The target is Activator of Hsp90 ATPase homolog 1-like protein, from Bacteroidota.

Target sequence: MERVKFTSEFICRASPNIVYQFLTDPACLTRWFCDEVDINDQTYTFVWEGSAEIAELIEDKEGVMVRFAWEDADDDDEYLEFSITKSPVTGETIVYVTDFADDDEVDDQRALWESQLQRMKAKMGG

Starting antibody Fv, numbered sequentially along each chain: VH: QVQLQQWGAGLLKPSETLSLTCAVYGGDLFDATLSWIRQPPGKGLEWIGEITPTGSTRYNPSLKSRVTMSVDTSKNQFSLKVSSVTAADTAVYFCARSIFGRYQFQVWGKGTTVTVSS VL: QSVLTQPPSASGTPGQRVSISCSGSSSDFGKSKVWWYQQLPGTAPKLLIFNNKRRPSGVPDRFSGSKSGTSASLAISGLRSEDEADYYCAARDKSLKATVFGTGTKVTVL

A model of the two together, with the target as the first chain:
């Protein structure tokens, strides 16, 4: 199996600054992404159902882009990235999620991101 | 926290179909992969198969011809069927949940004992 | 069907260190991540170690995992009577697209 990079696009009404807050702030992250999170400097410890995953925030451009490197990534070049833009046509916010998966698991991982980002959109709209 | 509750018929005759259900409480169906694992009396664990967030199924090759898994999204429930059972299918059957398609099995049901009589 | 081989038993006295090996086929296992499960008598398995060496919340640090090449190991330091249980490794077999459990190790505290 080969590792494949993929990107998914999501559209929401929240401003780029609000989306950025939901990607970086622990009080926001626990509303959609994880059960618990602890942040120490640039190190994020996310917990799902008792299992912790450690990531370093390696790129941080406020309102524009965040990139996480998982401590246990299959390849040191892999990352999880969120980038944020505004549509020049509609004015809506576009969120791009870039991730990596085994080639036969990309569709499953994309579906997981679609589910999670729908939860984020709901929390930002409420 | 997420909890799994499982149930189904515990006593079967040879050639019947085993049918078990696992319900997810406190979690989303589409956040995780659900697996079925069995354990014959006094023996080790055997992975039966999984159903993924996209509805795709993967089965243990040794069981694939007899196994069907499905999901009922309106009830937040997963089902396992094993056809043409024999005494070799006597085991405790567990459902288990893994977040993000990671095969960690963070949450387990308590198990359902299935006995196939002669 | 792939096999992950573990010793059938291991034992120690309280306070000692016990190690359990887990070995798979050389071609696929060398790059696979390994999980470890503890199963107390009459209960469902519990995740003990994931991704070779990580501990979930609530697992004491006297449990440690490692992996080198085609062999993985679970170590229990400071052995206690409550550690008497069955222990299973697990890994993904990518060619079969299946999860494989190890043969299991019964740990006895003397």
């Amino acid at each position: 199996m080969e590792r494949v990079k993929f990107t998914s696009e999501f559209i929401c009404r929240a401003s780029p600054n609000i989306v950025y807050q939901f990607l970086t702030d622990p009080a926001c992250l626990t509303r959609w992404f994880c059960d618990e999170v602890d942040i120490n400097d640039q190190t994020y410890t996310f917990v799902w159902e008792g299992s912790a995953e450690i990531a370093e925030l390696i790129e941080d451009k406020e309102g524009v882009m965040v990139r996480f490197a998982w401590e246990d990534a299959d390849d040191d070049d892999e990352y999880l990235e969120f980038s944020i833009t505004k549509s020049p046509v509609t004015g809506e916010t576009i969120v791009y999620v870039t991730d990596f998966a085994d080639d036969d698991e990309v569709d499953d991982q994309r579906a997981l991101w679609e589910s999670q980002l729908q939860r984020m959109k709901a929390k930002m709209g409420g | 926290q997420v909890q799994l509750q499982q149930w189904g018929a515990g006593l079967l005759k040879p050639s019947e179909t085993l049918s078990l259900t696992c319900a997810v409480y406190g979690g989303d169906l589409f956040d995780a992969t659900l697996s079925w694992i069995r354990q014959p009396p006094g023996k080790g664990l055997e992975w039966i198969g999984e159903i993924t967030p996209t509805g795709s199924t993967r089965y243990n090759p040794s069981l694939k011809s007899r196994v069907t898994m499905s999901v009922d999204t309106s009830k937040n429930q997963f089902s396992l069927k094993v056809s043409s059972v024999t005494a070799a299918d006597t085991a405790v059957y567990f459902c288990a949940r893994s977040i993000f398609g990671r095969y960690q099995f963070q949450v387990w049901g308590k198990g359902t004992t299935v006995t196939v009589s002669s | 069907q792939s096999v992950l081989t573990q010793p059938p038993s291991a034992s120690g006295t309280p306070g000692q260190r016990v190690s359990i090996s887990c070995s798979g086929s050389s071609s696929d296992f060398g790059k696979s991540k390994v999980w470890w499960y503890q199963q107390l008598p009459g209960t469902a398995p519990k995740l003990l170690i994931f991704n070779n060496k990580r501990r979930p919340s609530g697992v004491p640090d006297r449990f440690s995992g490692s992996k080198s090449g085609t062999s993985a190991s679970l170590a229990i330091s400071g052995l206690r009577s409550e550690d008497e249980a069955d222990y299973y490794c697990a890994a993904r077999d990518k060619s079969l697209k299946a999860t494989v459990f190890g043969t299991g190790t019964k740990v006895t505290v003397l």

Every structure and outcome here is a computed prediction, and none has been measured.

## Heavy-chain Thr33

Q: Heavy-chain Thr33, in CDR-H1, has no lasting contact with the target. Is the Thr33 to Tyr mutant predicted to bind more strongly or more weakly than the start?

A: More strongly in the model, so the change is kept. Tyr33 just brushes target Asp108, Gln109 and Leu112. Its ring may fill a gap, though such light contact explains little.

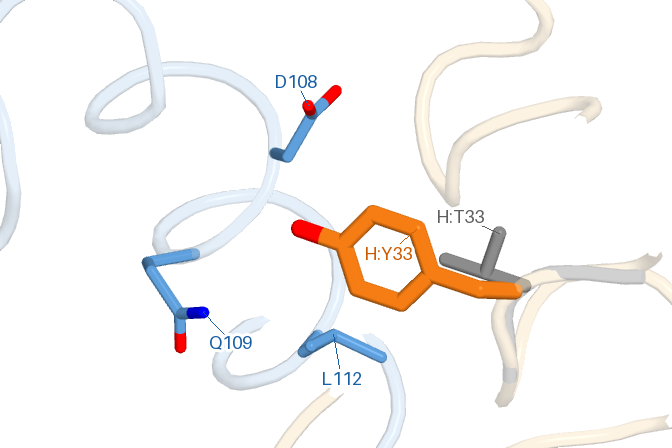
Heavy-chain Thr33 (gray) to Tyr (orange), with target Asp108, Gln109 and Leu112 (blue). The close-ups each come from a single predicted structure, whose polar contacts are dashed; the text goes by what most predictions agree on, which may be fewer bonds.

## Heavy-chain Arg58, light-chain Lys94

Q: Heavy-chain Arg58 forms salt bridges with target Glu105 and Asp108 and hydrogen-bonds to the Asp104 backbone. Light-chain Lys94 rests against target Met1. Is changing Arg58 to Tyr and Lys94 to Arg favourable?

A: It is predicted to be neutral, and neither change is kept. Tyr58 loses steady contact, while Arg94 pairs with target Asp102. Loss and gain may cancel.

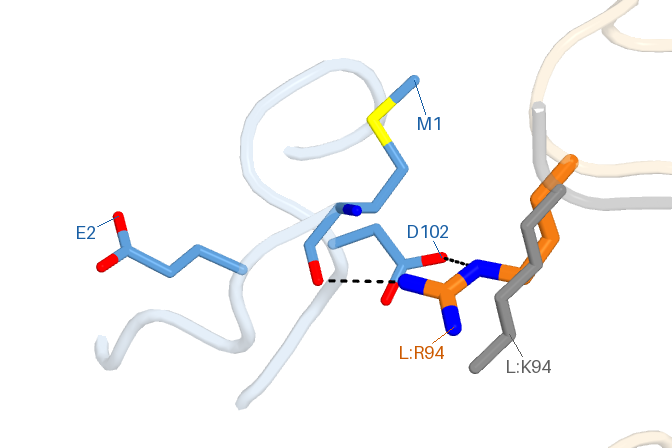
Light-chain Lys94 to Arg, with target Met1, Glu2 and Asp102.

## Heavy-chain Ile99

Q: Heavy-chain Ile99, in CDR-H3, lies against target Trp48 and Glu49. Does Ile99 to Gln tighten or loosen the modelled complex?

A: Neither, so Ile stays. Gln99 touches the same residues, suggesting that a polar side chain can serve here too.

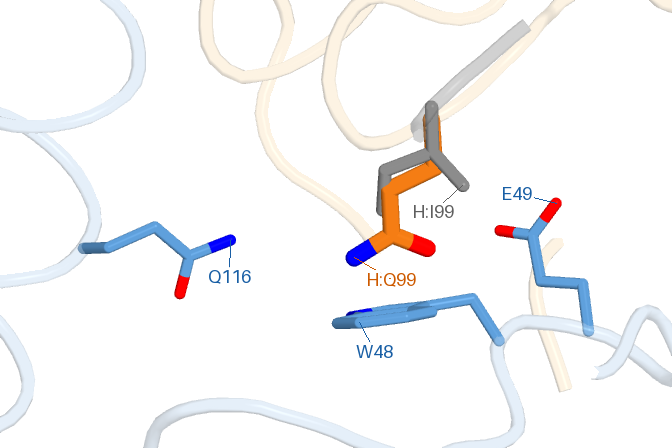
Heavy-chain Ile99 to Gln, with target Trp48, Glu49 and Gln116.

## Heavy-chain Thr54, light-chain Arg54

Q: Heavy-chain Thr54, in CDR-H2, touches target Asp107 and hydrogen-bonds to Asp108. Light-chain Arg54, in CDR-L2, touches target Ile54 and pairs with Glu71. Does changing Thr54 to Ser and Arg54 to Lys cost us anything?

A: No, predicted binding improves, and both changes carry forward. Ser54 keeps the hydrogen bond, while Lys54 forms salt bridges with target Glu53, Glu71 and Asp72. Fuller pairing with this acidic cluster may help, but either change could be responsible.

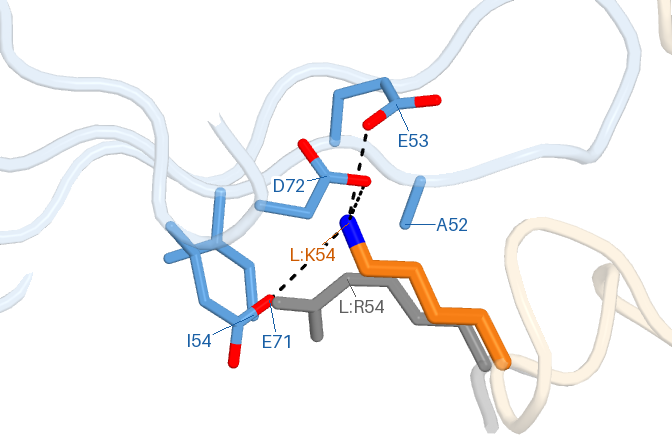
Light-chain Arg54 to Lys, with target Glu53, Ile54, Glu71 and Asp72.

## Heavy-chain Arg97

Q: Heavy-chain Arg97, in CDR-H3, forms a salt bridge with target Glu49. Which way does Arg97 to Asp shift predicted affinity?

A: Sharply downward from the best design so far, so Arg stays. Asp97 sits near the equally negative Glu49, and repulsion is the likely cause. Heavy-chain Asp31 and Thr52 also lose their bonds to target Arg119 and Asp108, respectively.

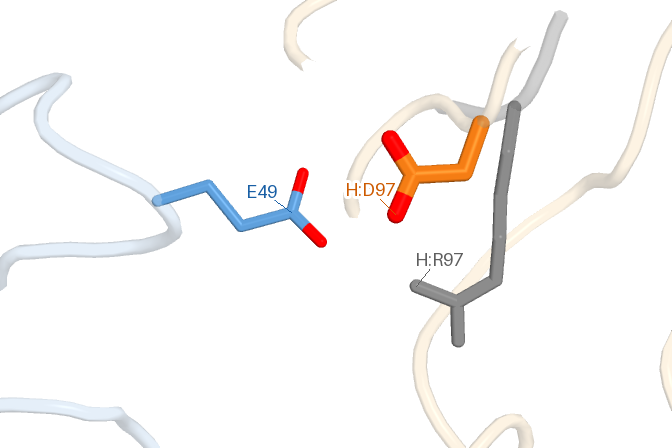
Heavy-chain Arg97 to Asp, with target Glu49.

## Heavy-chain Phe100 and Arg102

Q: In CDR-H3, heavy-chain Phe100 leans on target Trp48, and heavy-chain Arg102 pairs with target Glu105. How do Phe100 to Pro and Arg102 to Gly affect the bound state?

A: They are predicted to destabilise it and are dropped. Pro100 still meets Trp48, but Gly102 has no stable partner. The missing salt bridge may matter, as may altered loop flexibility.

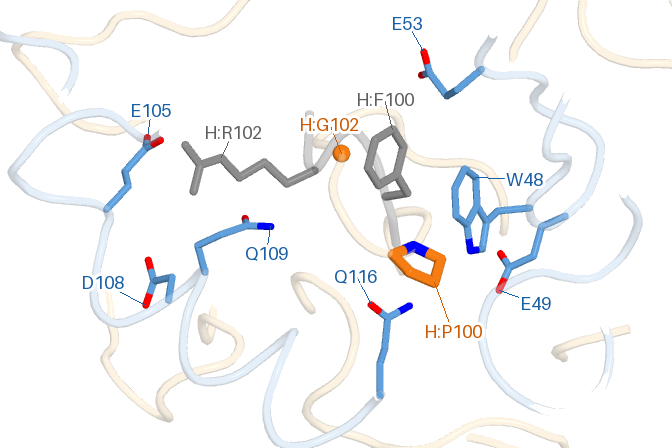
Heavy-chain Phe100 to Pro and Arg102 to Gly, with target Trp48 and Glu105.

## Heavy-chain Ser54, light-chain Lys94

Q: Heavy-chain Ser54 hydrogen-bonds to target Asp108, and light-chain Lys94, in CDR-L3, now pairs with target Asp102. With Ser54 to Pro and Lys94 to Phe, do we expect a stronger or weaker binder?

A: A far weaker one is predicted, and the mutant is set aside. Pro54 sits against target Ala111 and Phe94 against target Met1. These nonpolar contacts probably cannot replace the lost hydrogen bond and salt bridge.

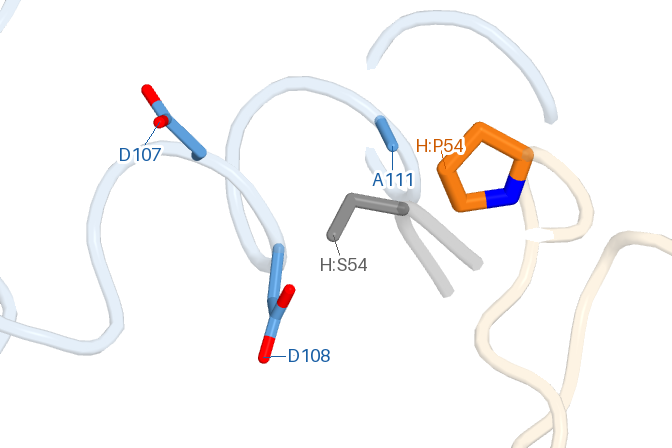
Heavy-chain Ser54 to Pro, with target Asp107, Asp108 and Ala111.

## Heavy-chain Ser54 and Arg102

Q: Heavy-chain Ser54 and Arg102 engage target Asp108 and Glu105, respectively. Would you call Ser54 to Arg with Arg102 to Asn favourable?

A: No, the prediction is unfavourable, and neither is kept. Arg54 gains salt bridges with target Asp107 and Asp108, but Asn102 only grazes target Glu53. Losing the Glu105 pairing may outweigh the gain, or arginine may be too bulky at position 54.

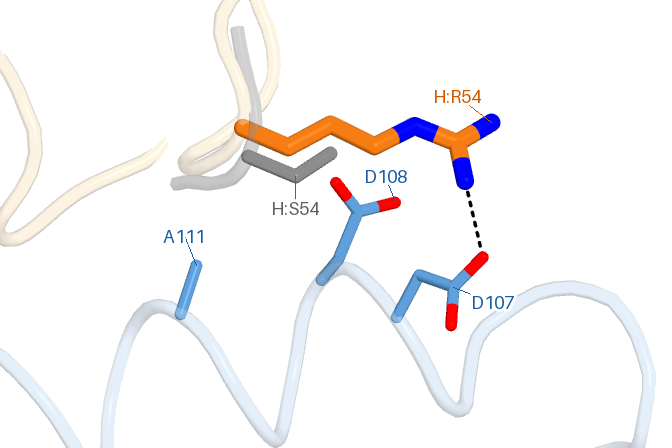
Heavy-chain Ser54 to Arg, with target Asp107, Asp108 and Ala111.

## Heavy-chain Arg102, light-chain Lys97

Q: Heavy-chain Arg102 pairs with target Glu105, and light-chain Lys97, in CDR-L3, with target Asp104. Do Arg102 to Tyr and Lys97 to Glu tighten or loosen the modelled complex?

A: They loosen it and are discarded. Tyr102 lies against target Glu53, while Glu97 brings negative charge close to Asp104. Stripping positive charge from beside this acidic loop is the likely cost.

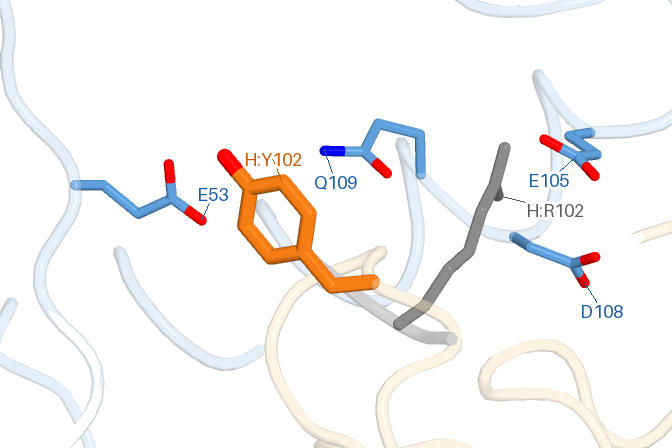
Heavy-chain Arg102 to Tyr, with target Glu53 and Glu105.

## Heavy-chain Ser54 and Val107

Q: Heavy-chain Ser54 bonds to target Asp108, and heavy-chain Val107, in CDR-H3, touches target Glu49. Do Ser54 to Arg and Val107 to Arg cost us anything?

A: Yes, predicted binding falls, so both are dropped. Arg54 pairs with Asp108 and touches target Ala111, while Arg107 meets Glu49 without a salt bridge. These contacts do not explain the loss, though added bulk might.

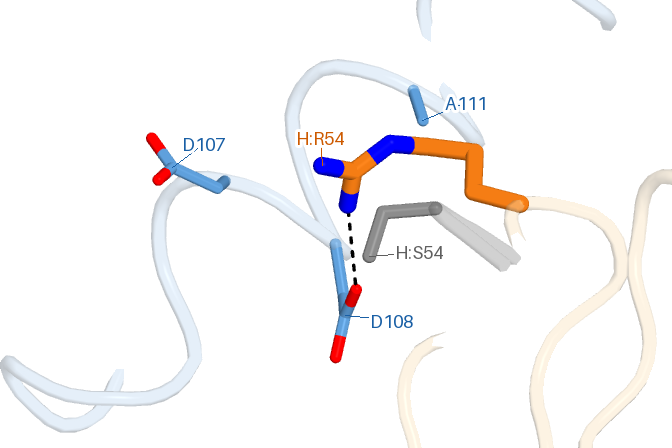
Heavy-chain Ser54 to Arg, with target Asp107, Asp108 and Ala111.

## Heavy-chain Arg58 and Phe100

Q: Heavy-chain Arg58, in CDR-H2, pairs with target Asp108, and heavy-chain Phe100 rests on target Trp48. Which way do Arg58 to Ser and Phe100 to Glu shift predicted affinity?

A: Downward, and neither is kept. Ser58 makes no lasting contact, while Glu100 stays against Trp48. The lost salt bridge and the extra acid facing an acidic surface could each contribute.

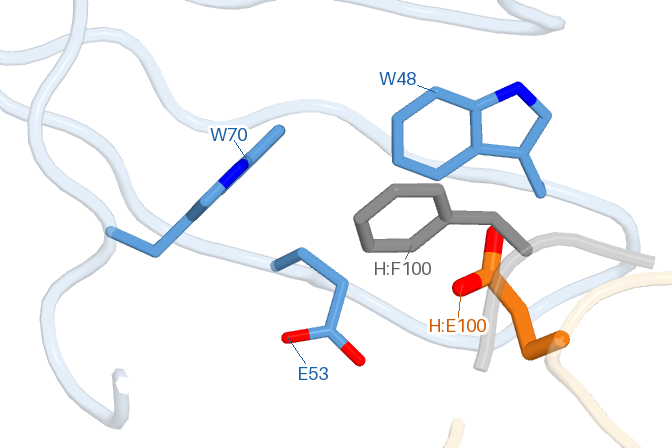
Heavy-chain Phe100 to Glu, with target Trp48, Glu53 and Trp70.

## Heavy-chain Ser54 and Ile99

Q: Heavy-chain Ser54 bonds to target Asp108, and heavy-chain Ile99 touches target Trp48 and Glu49. What do Ser54 to Thr and Ile99 to Pro do to the bound state?

A: They destabilise it in the model and are set aside. Thr54 keeps the hydrogen bond, but Pro99 touches only Glu49. Losing its contact with Trp48 or constraining the loop may hurt, though threonine could share the blame.

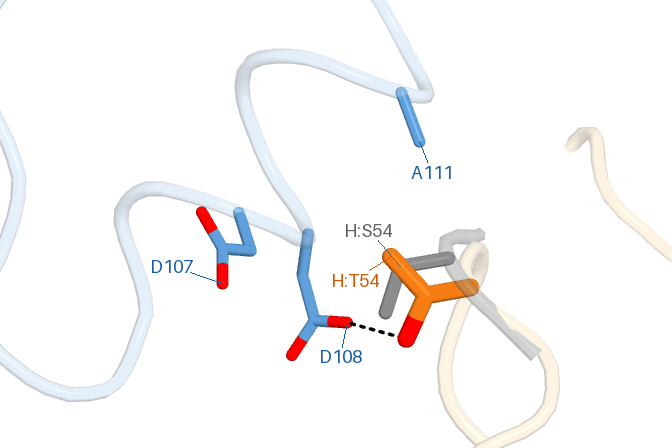
Heavy-chain Ser54 to Thr, with target Asp107, Asp108 and Ala111.

## Heavy-chain Tyr33 and Arg58

Q: Heavy-chain Tyr33 grazes target Asp108, which also pairs with heavy-chain Arg58. Is the mutant with Tyr33 to Thr and Arg58 to Lys stronger or weaker than the best design so far?

A: It is predicted to be weaker and is dropped. Lys58 preserves the salt bridge, but Thr33 has no steady contact, and heavy-chain Thr52 loses its hold on Asp108. This fits the earlier benefit of Tyr33, although lysine may also contribute.

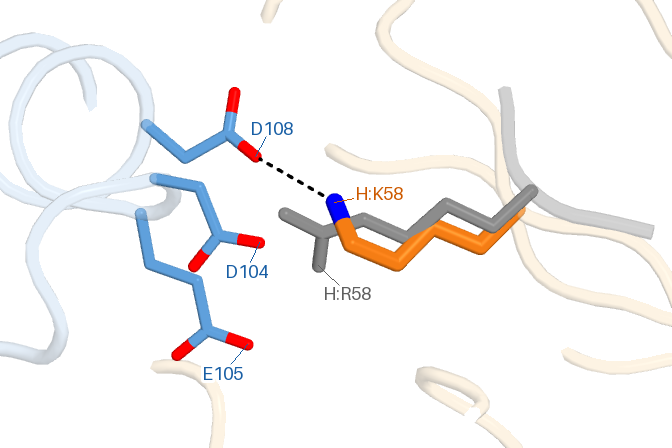
Heavy-chain Arg58 to Lys, with target Asp104, Glu105 and Asp108.

## Heavy-chain Asp28 and Asp31

Q: In CDR-H1, heavy-chain Asp28 skims target Arg119, and heavy-chain Asp31 forms a salt bridge with it. Is Asp28 to Gly with Asp31 to Gly favourable?

A: No, it is predicted to be highly unfavourable and is discarded. The mutant cannot be placed reliably on the target, so its contacts are unknown. Lost charge pairing and a floppier loop are both plausible causes.

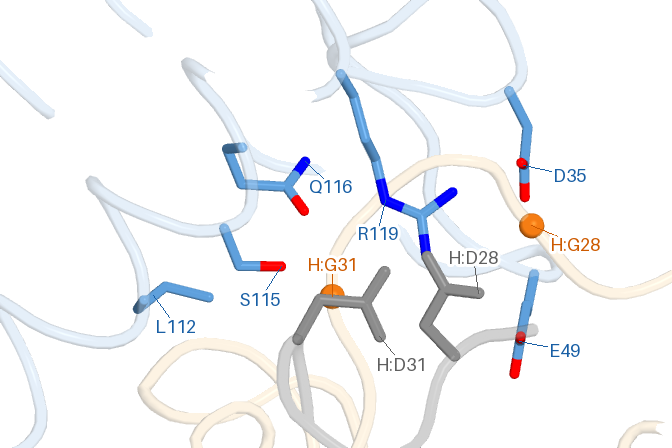
Heavy-chain Asp28 to Gly and Asp31 to Gly, with target Ser115, Gln116 and Arg119.

## Heavy-chain Asp28 and Ser54

Q: Heavy-chain Asp28 lightly contacts target Arg119, and heavy-chain Ser54 bonds to target Asp108. Do Asp28 to Tyr and Ser54 to Leu tighten or loosen the modelled complex?

A: They loosen it, and neither is kept. Tyr28 lies against Arg119, and Leu54 against target Asp107 and Ala111. Leucine's side chain cannot hydrogen-bond and tyrosine lacks a negative charge, so both may suit these charged neighbours less well.

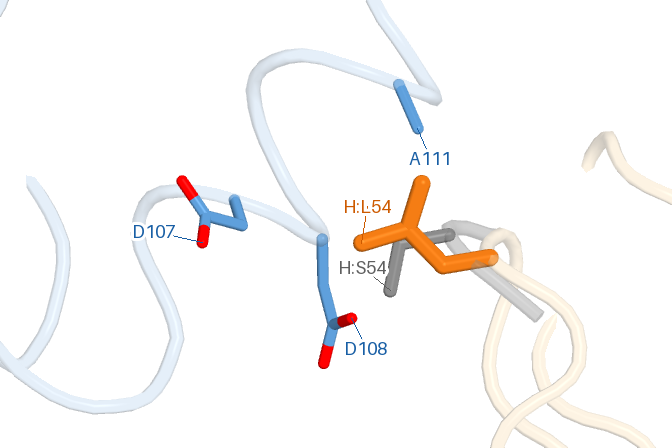
Heavy-chain Ser54 to Leu, with target Asp107, Asp108 and Ala111.

## Heavy-chain Ile99, light-chain Lys94

Q: Heavy-chain Ile99 touches target Trp48 and Glu49, and light-chain Lys94 pairs with target Asp102. Do Ile99 to Gln and Lys94 to Arg cost us anything?

A: No, predicted binding improves, and both carry forward. Gln99 stays against Trp48, while Arg94 pairs with target Asp74 and Asp102 despite the nearby positive charge of target Arg3. Arginine's longer reach may help. Both changes appeared earlier in neutral mutants, so their value seems to depend on context.

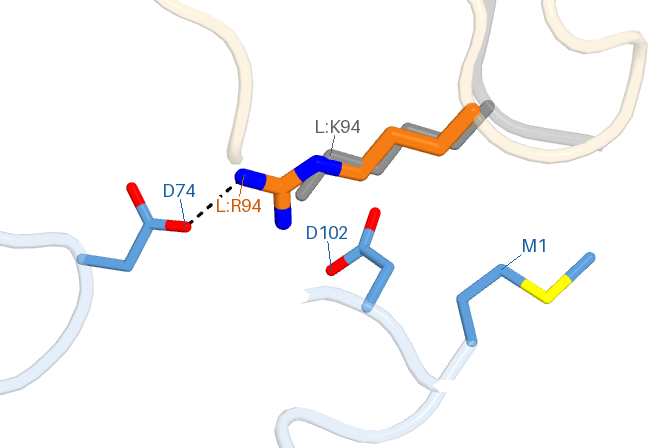
Light-chain Lys94 to Arg, with target Met1, Asp74 and Asp102.

## Heavy-chain Ser54 and Gly101

Q: Heavy-chain Ser54 bonds to target Asp108, and heavy-chain Gly101, in CDR-H3, just reaches target Glu53. Which way do Ser54 to Thr and Gly101 to Arg shift predicted affinity?

A: Steeply downward, so both are dropped. Thr54 keeps the hydrogen bond, and Arg101 meets target Trp70, while heavy-chain Phe100 loses contact with Glu53. Since earlier designs tolerate Thr54, the loop may need glycine's small size or flexibility, but that change is not tested alone.

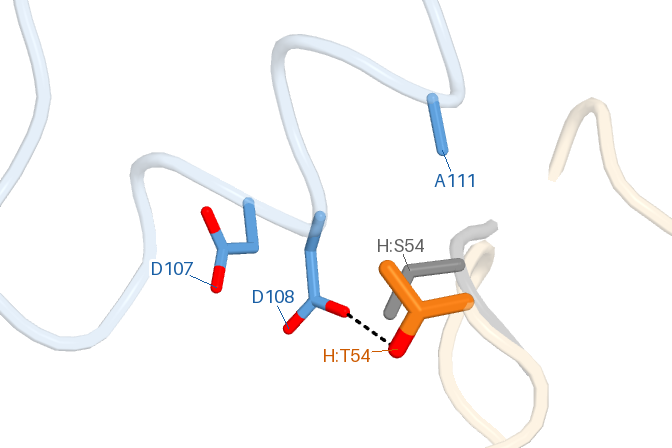
Heavy-chain Ser54 to Thr, with target Asp107, Asp108 and Ala111.

## The best design overall

The best design carries heavy-chain Thr33 to Tyr, Thr54 to Ser and Ile99 to Gln, with light-chain Arg54 to Lys and Lys94 to Arg. It is predicted to bind far better than the start, with moderate confidence in its modelled interface.

Final sequence: VH: QVQLQQWGAGLLKPSETLSLTCAVYGGDLFDAYLSWIRQPPGKGLEWIGEITPSGSTRYNPSLKSRVTMSVDTSKNQFSLKVSSVTAADTAVYFCARSQFGRYQFQVWGKGTTVTVSS VL: QSVLTQPPSASGTPGQRVSISCSGSSSDFGKSKVWWYQQLPGTAPKLLIFNNKKRPSGVPDRFSGSKSGTSASLAISGLRSEDEADYYCAARDRSLKATVFGTGTKVTVL

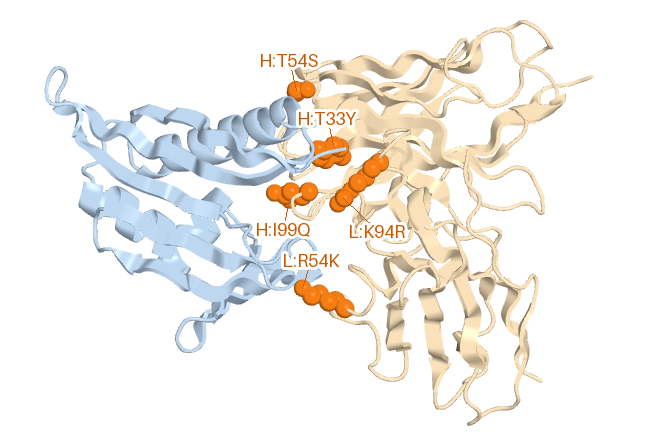
The whole final complex, with the target pale blue, the binder pale orange and side chains that differ from the start as orange spheres.

## What this target wants

The predictions favour well-placed positive charges against this largely acidic site. Light-chain Lys54 faces target Glu53, Glu71 and Asp72, light-chain Arg94 faces target Asp74 and Asp102, and light-chain Lys97 faces target Asp104. They also favour keeping heavy-chain Arg97 and Arg102, although their salt bridges are not seen in the final model. Target Arg119 calls for the opposite charge, supplied by heavy-chain Asp28 and Asp31.

Around target Asp108, the favoured arrangement is the small hydroxyl side chains of heavy-chain Thr52 and Ser54, supported by heavy-chain Arg58 and Tyr33. Target Trp48 is met by heavy-chain Gln99 and the aromatic ring of heavy-chain Phe100.

The clearest thing to avoid is an acid at heavy-chain position 97. With less certainty, because the changes come in pairs, the predictions also disfavour acids at heavy-chain 100 or light-chain 97, proline or bulk at heavy-chain 54, proline at heavy-chain 99 or 100, and glycine in place of the charged loop residues. Nor is extra positive charge enough in itself: mutants with arginine at heavy-chain 54, 101 or 107 are all predicted to bind worse.